User: What chemical problem does this site on Parvularcula DNA-3-methyladenine glycosylase II pose for a binder?

Advisor: It mixes nonpolar side chains on helices with charged groups and loops that expose backbone. A binder has to cover the greasy parts without leaving polar atoms buried and unpaired. Every structure and outcome here is computed from modelled complexes, not measured.

User: The target sequence is: MASILEETGPPRWRARPSGFPGLARIIVEQQLSVASANAILARVNEATDDLSPEGFLVLGEEGPRALGLSRPKIRYIRALAEQVTSGTFDFSDLGTLPEDEASAKLEALLGVGRWTAAVYLLFCEGRRDLWPKGDVALLAAHQMAGGSFGRADLKTFDSWAEEAYAPHRGTAAHILWGKIAFERGRAPL

The starting design, a 90-residue minibinder, is: MTYDEFEYLLFSLYISLNAFENNKEARKKAFKAFAKKLKKFSTDESQEELVSIVVKKVTELIEKYGDDINSKEFRKEFFSLFDEVEEMLQ

Structure prediction before any mutation:
């Protein structure tokens, strides 16, 4: 069993664009394998000028179906694009909010739950102290690092991690995601 | 070495120590890997001195707490190193 330190380098904070392109990408990634999500994103990015909100809206409701998006995800991303272009949602309003308030504001968006909000804040905005509950990959990475939580223990693991990793919960998540990506032959996040 | 690089190394060690709570040999290996990587990231004399200080402080903490490295007391002392290093890197 190799140590985390020998297998990955430092995470790149703010590895993804902020704003609509960042959040829309994460909505596309929901419940998909990395390979499946990347294939869809390649087509979507080409069709929409790298996930601009205006570009996505121009496709209409049926255009994104041809690119591989499910109807619920189309609803979520179109609703977000409409709010951004009309000014009823502004990503810049997140910037000074504490992690919980920023997460709550994102979670009020259609199709954005705790995991999606956390991933956005961790990768697109570089927030340091929040935990993406429900992520089985984080549990698997902790097991590979020597931990004893089994697959059935996800809720217990999340509760433990919320305490044990505060106030560095984002750092812990990035490290563990990097570990599992390395062990599965993927590029670091 | 930047603070983000240091934070990564120090927190990676913390995760390994917690995961190997019941395996002293694995904890020793994790610490050795940490020290080796920390030296790799240091590029000048002032950072070499910082590395020496951090390695000494972590050694003292591991010796002080032994197997009790998941306690709130260990965590508090271990996490204080992040603040100390941030000051030294300024």
């Amino acid at each position: 069993m190799a140590s985390i330190l020998e297998e990955t380098g430092p995470p790149r904070w703010r590895a993804r664009p902020s704003g609509f392109p960042g959040l829309a990408r994460i909505i596309v990634e929901q419940q998909l394998s990395v390979a499946s999500a990347n294939a869809i994103l390649a087509r979507v990015n080409e069709a929409t000028d790298d996930l601009s909100p205006e570009g996505f809206l121009v496709l209409g409701e049926e255009g994104p179906r041809a690119l591989g998006l499910s109807r619920p995800k189309i609803r979520y991303i179109r609703a977000l694009a409409e709010q951004v272009t009309s000014g009823t949602f502004d990503f810049s309003d997140l910037g000074t909010l504490p992690e919980d308030e920023a997460s709550a504001k994102l979670e009020a968006l259609l199709g954005v739950g705790r995991w999606t909000a956390a991933v956005y804040l961790l990768f697109c905005e570089g927030r340091r102290d929040l935990w993406p509950k429900g992520d089985v990959a984080l549990l698997a990475a902790h097991q590979m690092a020597g931990g004893s939580f089994g697959r059935a223990d996800l809720k217990t693991f999340d509760s433990w991690a919320e305490e044990a990793y505060a106030p560095h919960r984002g750092t812990a998540a990035h490290i563990l995601w990097g570990k599992i990506a390395f062990e599965r032959g993927r590029a670091p996040l | 070495m930047t603070y983000d690089e240091f934070e990564y190394l120090l927190f990676s060690l913390y995760i390994s120590l917690n995961a190997f709570e019941n395996n002293k040999e694995a904890r020793k290996k994790a610490f050795k890997a940490f020290a080796k990587k920390l030296k790799k990231f240091s590029t000048d004399e002032s950072q070499e001195e910082l590395v020496s200080i951090v390695v000494k402080k972590v050694t003292e903490l591991i010796e002080k707490y032994g197997d009790d490295i998941n306690s709130k007391e260990f965590r508090k002392e271990f996490f204080s190193l992040f603040d100390e290093v941030e000051e030294m890197l300024q």

With that design as the template, what does the binder change Glu7Ile do to complex formation?

Advisor: Complex formation is predicted to be disfavoured. Glu7, on the binder's first helix, forms a salt bridge with target Arg128, hydrogen-bonds to His168 and rests against Thr171. Isoleucine can make neither polar interaction, which probably explains why the model finds no reliable placement for the variant.

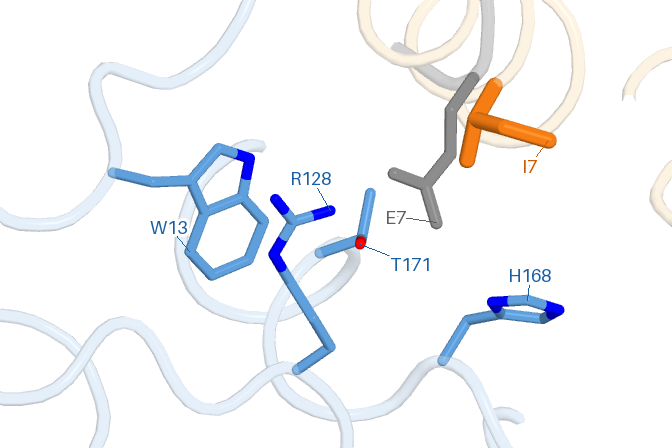
Glu7Ile beside target Trp13, Arg128, His168 and Thr171, with the old side chain gray, the new one orange and target residues blue. The close-ups each come from a single predicted structure, whose polar contacts are dashed; the text follows the consensus of the predictions, so the two can differ.

User: Tighter or looser binding after Glu5Ser + Leu13Met?

Advisor: Looser, by prediction. Both sit on the first helix, where Glu5 leans on target Pro10 and Leu13 has no lasting contact. Serine may be too short to reach the proline, but the variant's pose is uncertain and either change could be responsible.

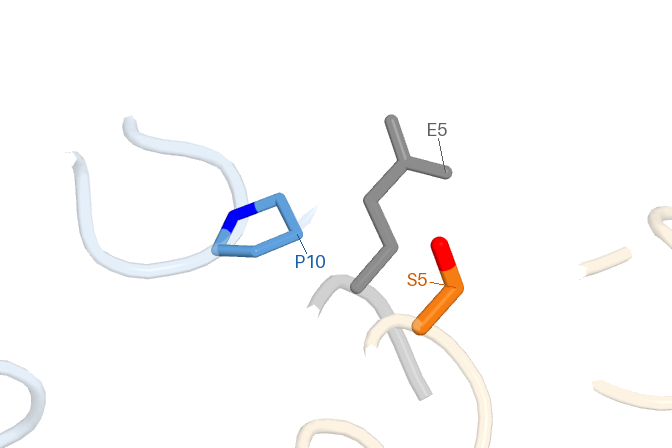
Glu5Ser with target Pro10.

User: Would you expect Glu7Gln + Phe82Ala to help the binder engage the target?

Advisor: No, it should hinder engagement severely. Glutamine keeps the shape of Glu7 but lacks the charge that pairs with target Arg128, while alanine removes a fourth-helix ring that lies against target His168. No dependable complex emerges, perhaps because two neighbouring supports weaken together.

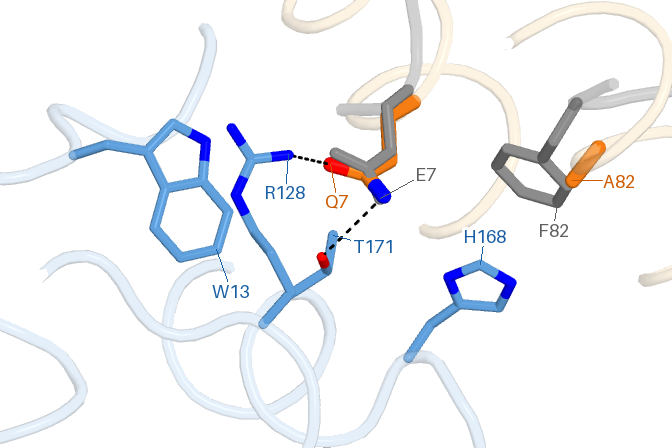
Glu7Gln + Phe82Ala near target Trp13, Arg128, His168 and Thr171.

User: Would Ser12Arg + Phe41Tyr count as affinity-maturing?

Advisor: No, it is predicted to erode affinity. Ser12, on the first helix, fits against target Leu5, whereas arginine only grazes the target's Glu7, Thr8 and Ile175. On the second helix, Tyr41 reaches target Ile4, a contact Phe41 lacks. A long, charged side chain may fit poorly at position 12, though this round cannot separate the changes.

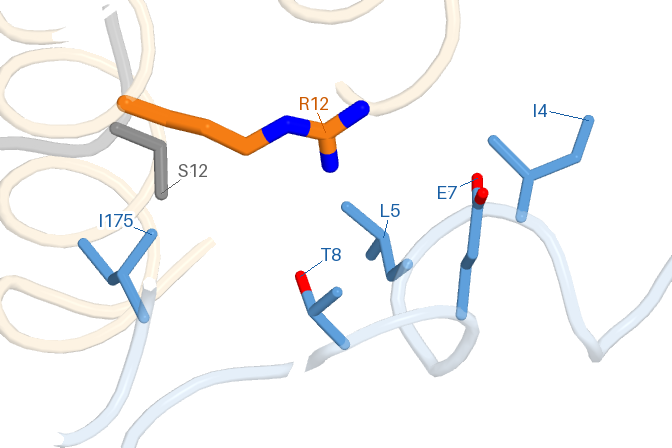
Ser12Arg among target Ile4, Leu5, Glu7, Thr8 and Ile175.

User: Is the Phe41Met + Arg75His variant going to bind worse?

Advisor: Yes, far worse in the prediction. Binder Phe41 has no regular partner on the target, but Arg75, on the fourth helix, lies against target Ala164. The shorter, mostly neutral histidine might lose that reach, or methionine might disturb the binder's own packing. The modelled pose is too doubtful to say.

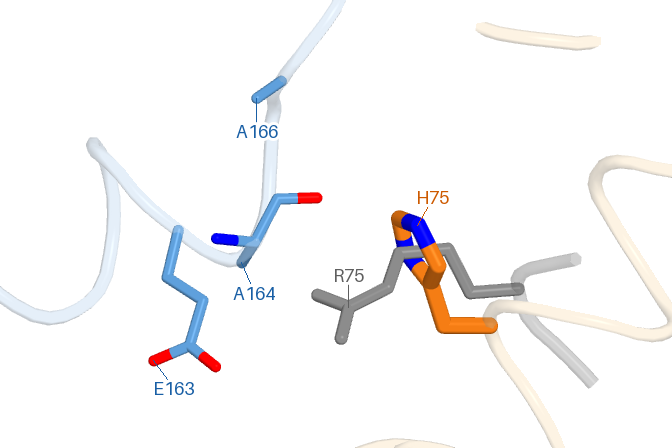
Arg75His near target Glu163, Ala164 and Ala166.

User: How does Ala30Lys affect complex formation?

Advisor: It is predicted to be disfavoured. Neither residue at this second-helix position keeps in contact with the target. Elsewhere, binder Glu5 slips off target Pro10, but the contacts offer no clear explanation.

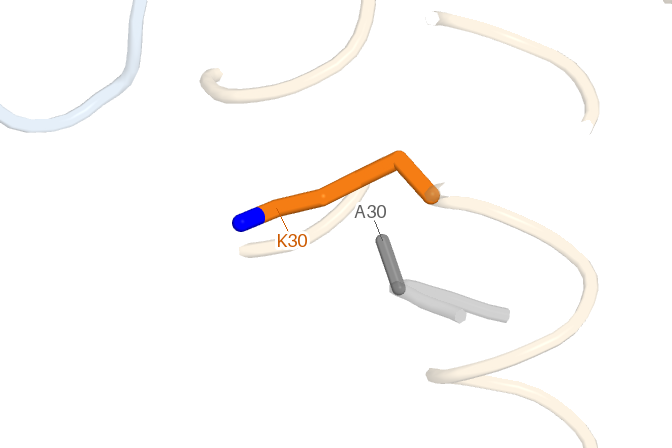
Ala30Lys, with no target residue close enough to be drawn.

User: Does Asp4Ser + Ile15Leu tighten or loosen binding?

Advisor: The model has it much looser, with no trustworthy pose. On the first helix, Asp4 pairs with target Arg128, and Ile15 nestles among target Tyr165, Ala172, Ile175 and Leu176. Serine gives up the charge, and leucine, though equally greasy, branches differently and may fit that patch less well. Either could account for the loss.

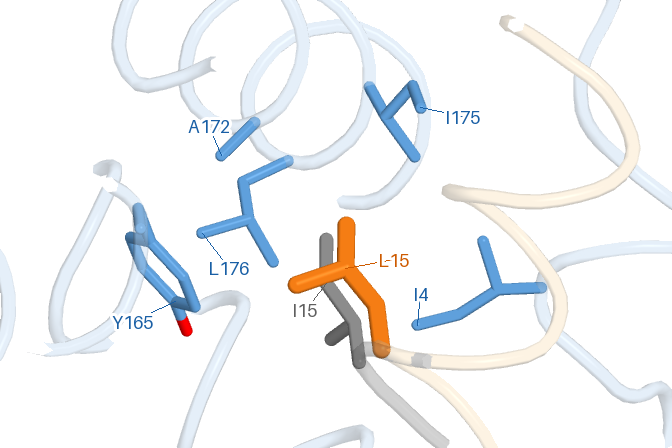
Ile15Leu amid target Ile4, Tyr165, Ala172, Ile175 and Leu176.

User: Should Phe20Asn help engagement?

Advisor: Yes, it should help a great deal. In the loop after the binder's first helix, Phe20 rests on target Met1 and Gly146. Asparagine instead hydrogen-bonds to the backbone of target Ala145, suggesting that a small amide suits this edge better than a bulky ring. Binder Glu5, Leu9 and Ala19 also gain contacts with target Leu5, Ile4 and His142, respectively. This variant becomes the template.

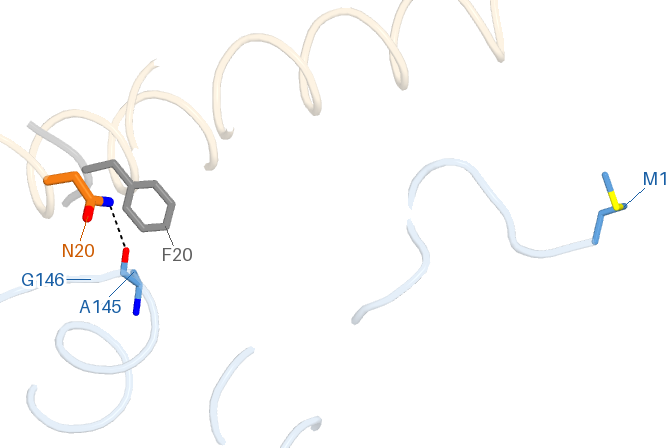
Phe20Asn with target Met1, Ala145 and Gly146.

User: Does Leu9Lys mature affinity?

Advisor: No, predicted affinity stays about flat. Leu9, on the first helix, touches target Ile4, and lysine touches Leu5 instead, plausibly through its hydrocarbon stem. Binder Lys37 shifts from target Ile4 to Glu6, and binder Glu5 leaves target Leu5. These look like even trades, and the template keeps Leu9.

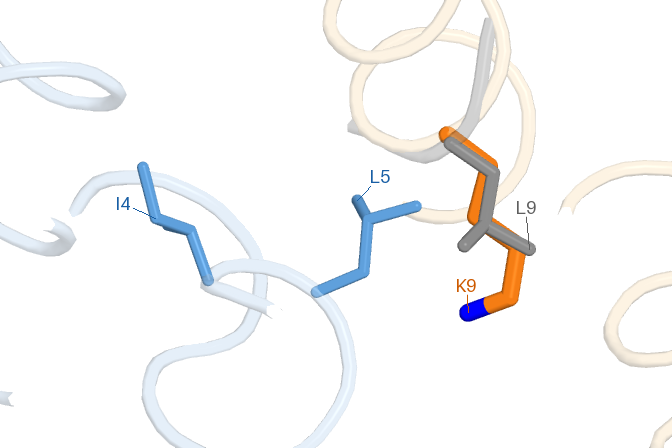
Leu9Lys beside target Ile4 and Leu5.

User: Will Lys72Pro + Arg75Leu bind worse?

Advisor: Yes, it is expected to bind far worse, and its placement is unresolved. In the template, binder Lys72 just brushes target Glu163, while Arg75 forms a salt bridge with it and also contacts Ala164. The changes strip both positive charges from beside that acid, and proline may also distort the fourth helix.

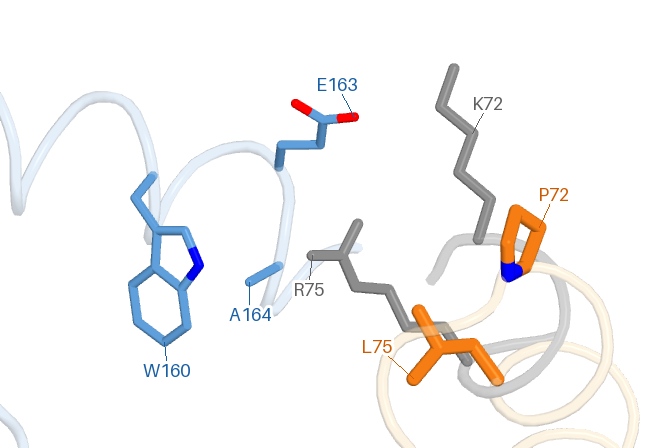
Lys72Pro + Arg75Leu near target Trp160, Glu163 and Ala164.

User: What is the outlook for complex formation with Lys37Phe + Arg75Phe?

Advisor: It is predicted to be strongly disfavoured. Lys37, on the second helix, lies against target Ile4, and Arg75 pairs with target Glu163. Rigid, uncharged rings replace both, and the model cannot settle on a complex. Losing the salt bridge is a plausible cause, though Phe37 may contribute.

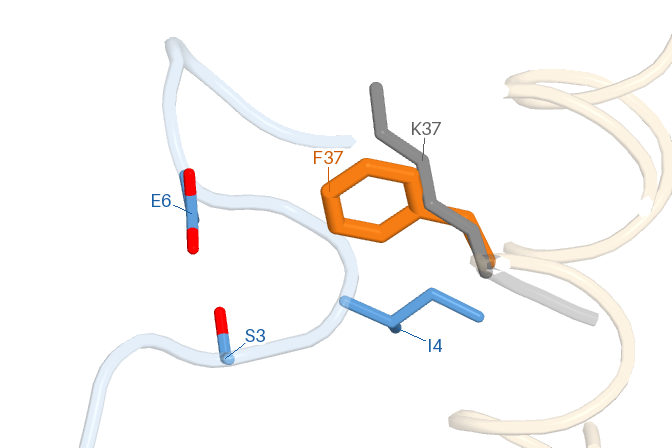
Lys37Phe near target Ser3, Ile4 and Glu6, with the variant laid onto the earlier design's pose.

User: Is binding tighter or looser with Lys37Arg + Phe79Leu?

Advisor: Tighter, the model predicts. Where Lys37 touches target Ile4, arginine lies on Leu5 and hydrogen-bonds to the backbone of Leu5 and Thr8, as its several donors allow. On the fourth helix, Phe79 covers target Pro167 and His168, whereas leucine only skims Ala164, Ala166 and His168.

Binder Asp4 and Glu7 regain their salt bridges to target Arg128, and Glu7 its hydrogen bond to His168. Binder Glu5, Leu9 and Phe11 lose contact with target Leu5, Ile4 and Thr171, respectively. The polar gains may outweigh the lost packing, but neither change can be credited alone. Both join the template.

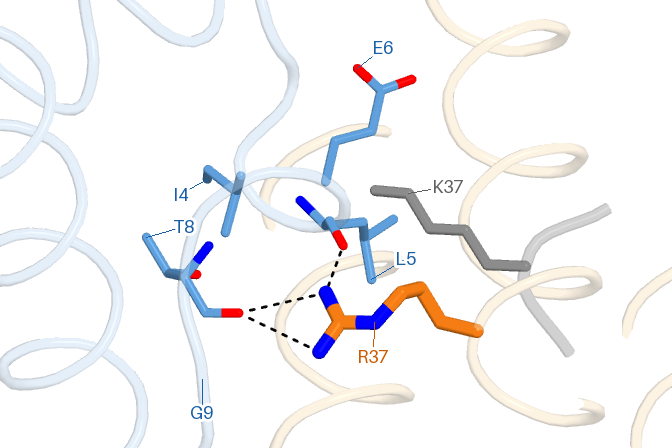
Lys37Arg with target Ile4, Leu5, Glu6, Thr8 and Gly9.

User: Would Ile15Asp + Asn20Leu help the binder engage?

Advisor: No, it should greatly hinder engagement. Aspartate brings a charge to the nonpolar patch that Ile15 fills, around target Ala172, Ile175 and Leu176. Leucine's side chain cannot make Asn20's hydrogen bond to the target Ala145 backbone. Both mismatches probably matter, but there is no credible pose to inspect.

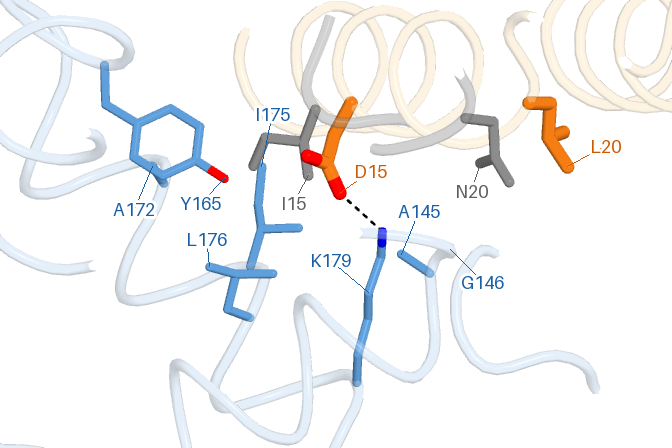
Ile15Asp + Asn20Leu near target Ala145, Gly146, Tyr165, Ala172, Ile175 and Leu176.

User: Is Ala33Asp + Phe34Leu an affinity-maturing pair?

Advisor: No, computed affinity is roughly unchanged. On the second helix, Ala33 touches target Leu5 and Phe34 hardly reaches it. Neither replacement holds a contact, and binder Arg37 loses its bond to the target Thr8 backbone. These interactions seem dispensable here, and the template stays as it is.

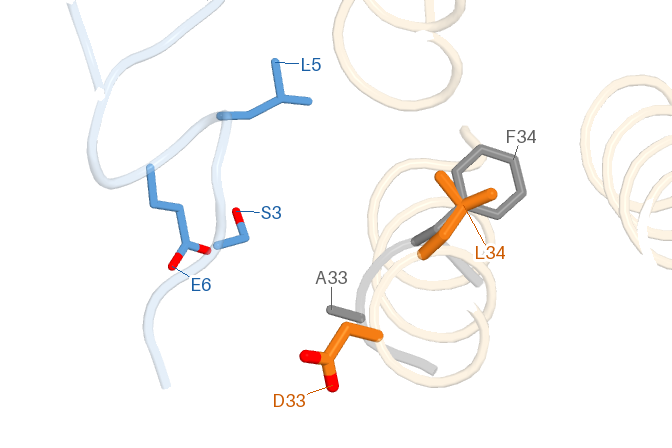
Ala33Asp + Phe34Leu near target Ser3, Leu5 and Glu6.

User: Does Tyr8Phe + Ala33Ile bind worse?

Advisor: No, about equally in the prediction, so neither change is kept. Tyr8, on the first helix, hydrogen-bonds to target Thr8 and to the backbone of Thr8 and Gly9. Phenylalanine loses those bonds but still lies across target Thr8, Gly9, Pro10, Pro11 and Ile175. Binder Ile33 keeps the contact with target Leu5 and adds Glu6. The ring may matter more than its hydroxyl, unless isoleucine is compensating.

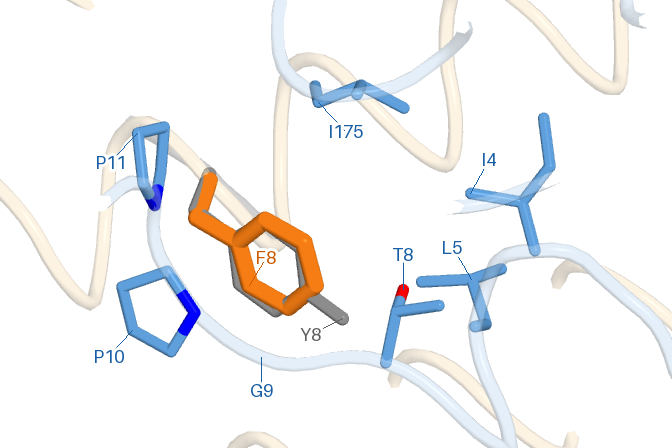
Tyr8Phe against target Thr8, Gly9, Pro10, Pro11 and Ile175.

User: Which design comes out best overall?

Advisor: The one carrying Phe20Asn + Lys37Arg + Phe79Leu, which is predicted to bind far better than the start and has a confidently modelled interface: MTYDEFEYLLFSLYISLNANENNKEARKKAFKAFAKRLKKFSTDESQEELVSIVVKKVTELIEKYGDDINSKEFRKEFLSLFDEVEEMLQ

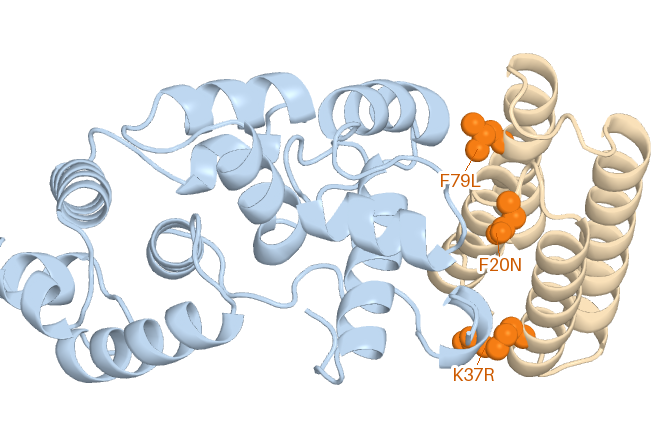
The final complex, with the target pale blue, the binder pale orange and the side chains that differ from the start as orange spheres.

User: So what does this target want from a binder?

Advisor: The predictions favour a nonpolar centre with well-matched polar edges. The binder's first helix supplies that centre: an aromatic ring at position 8 against the target's proline loop, and Phe11 and Ile15 against target Tyr165, Ala172 and Ile175.

Around it, they favour binder acids at 4 and 7 for target Arg128, Lys72 and Arg75 for target Glu163, and Phe82 against target His168. Asn20 and Arg37 hydrogen-bond to target backbone, with the clearest evidence for Asn20, whose gain comes from a single change. Binder positions 9, 33 and 34 appear more tolerant.

The predictions argue against removing the charge at binder position 7 or 75, putting bulk at 12 or a greasy side chain at 20, and replacing Ile15, especially with an acid. Most of those warnings rest on paired changes, so the blame on any one position remains an inference.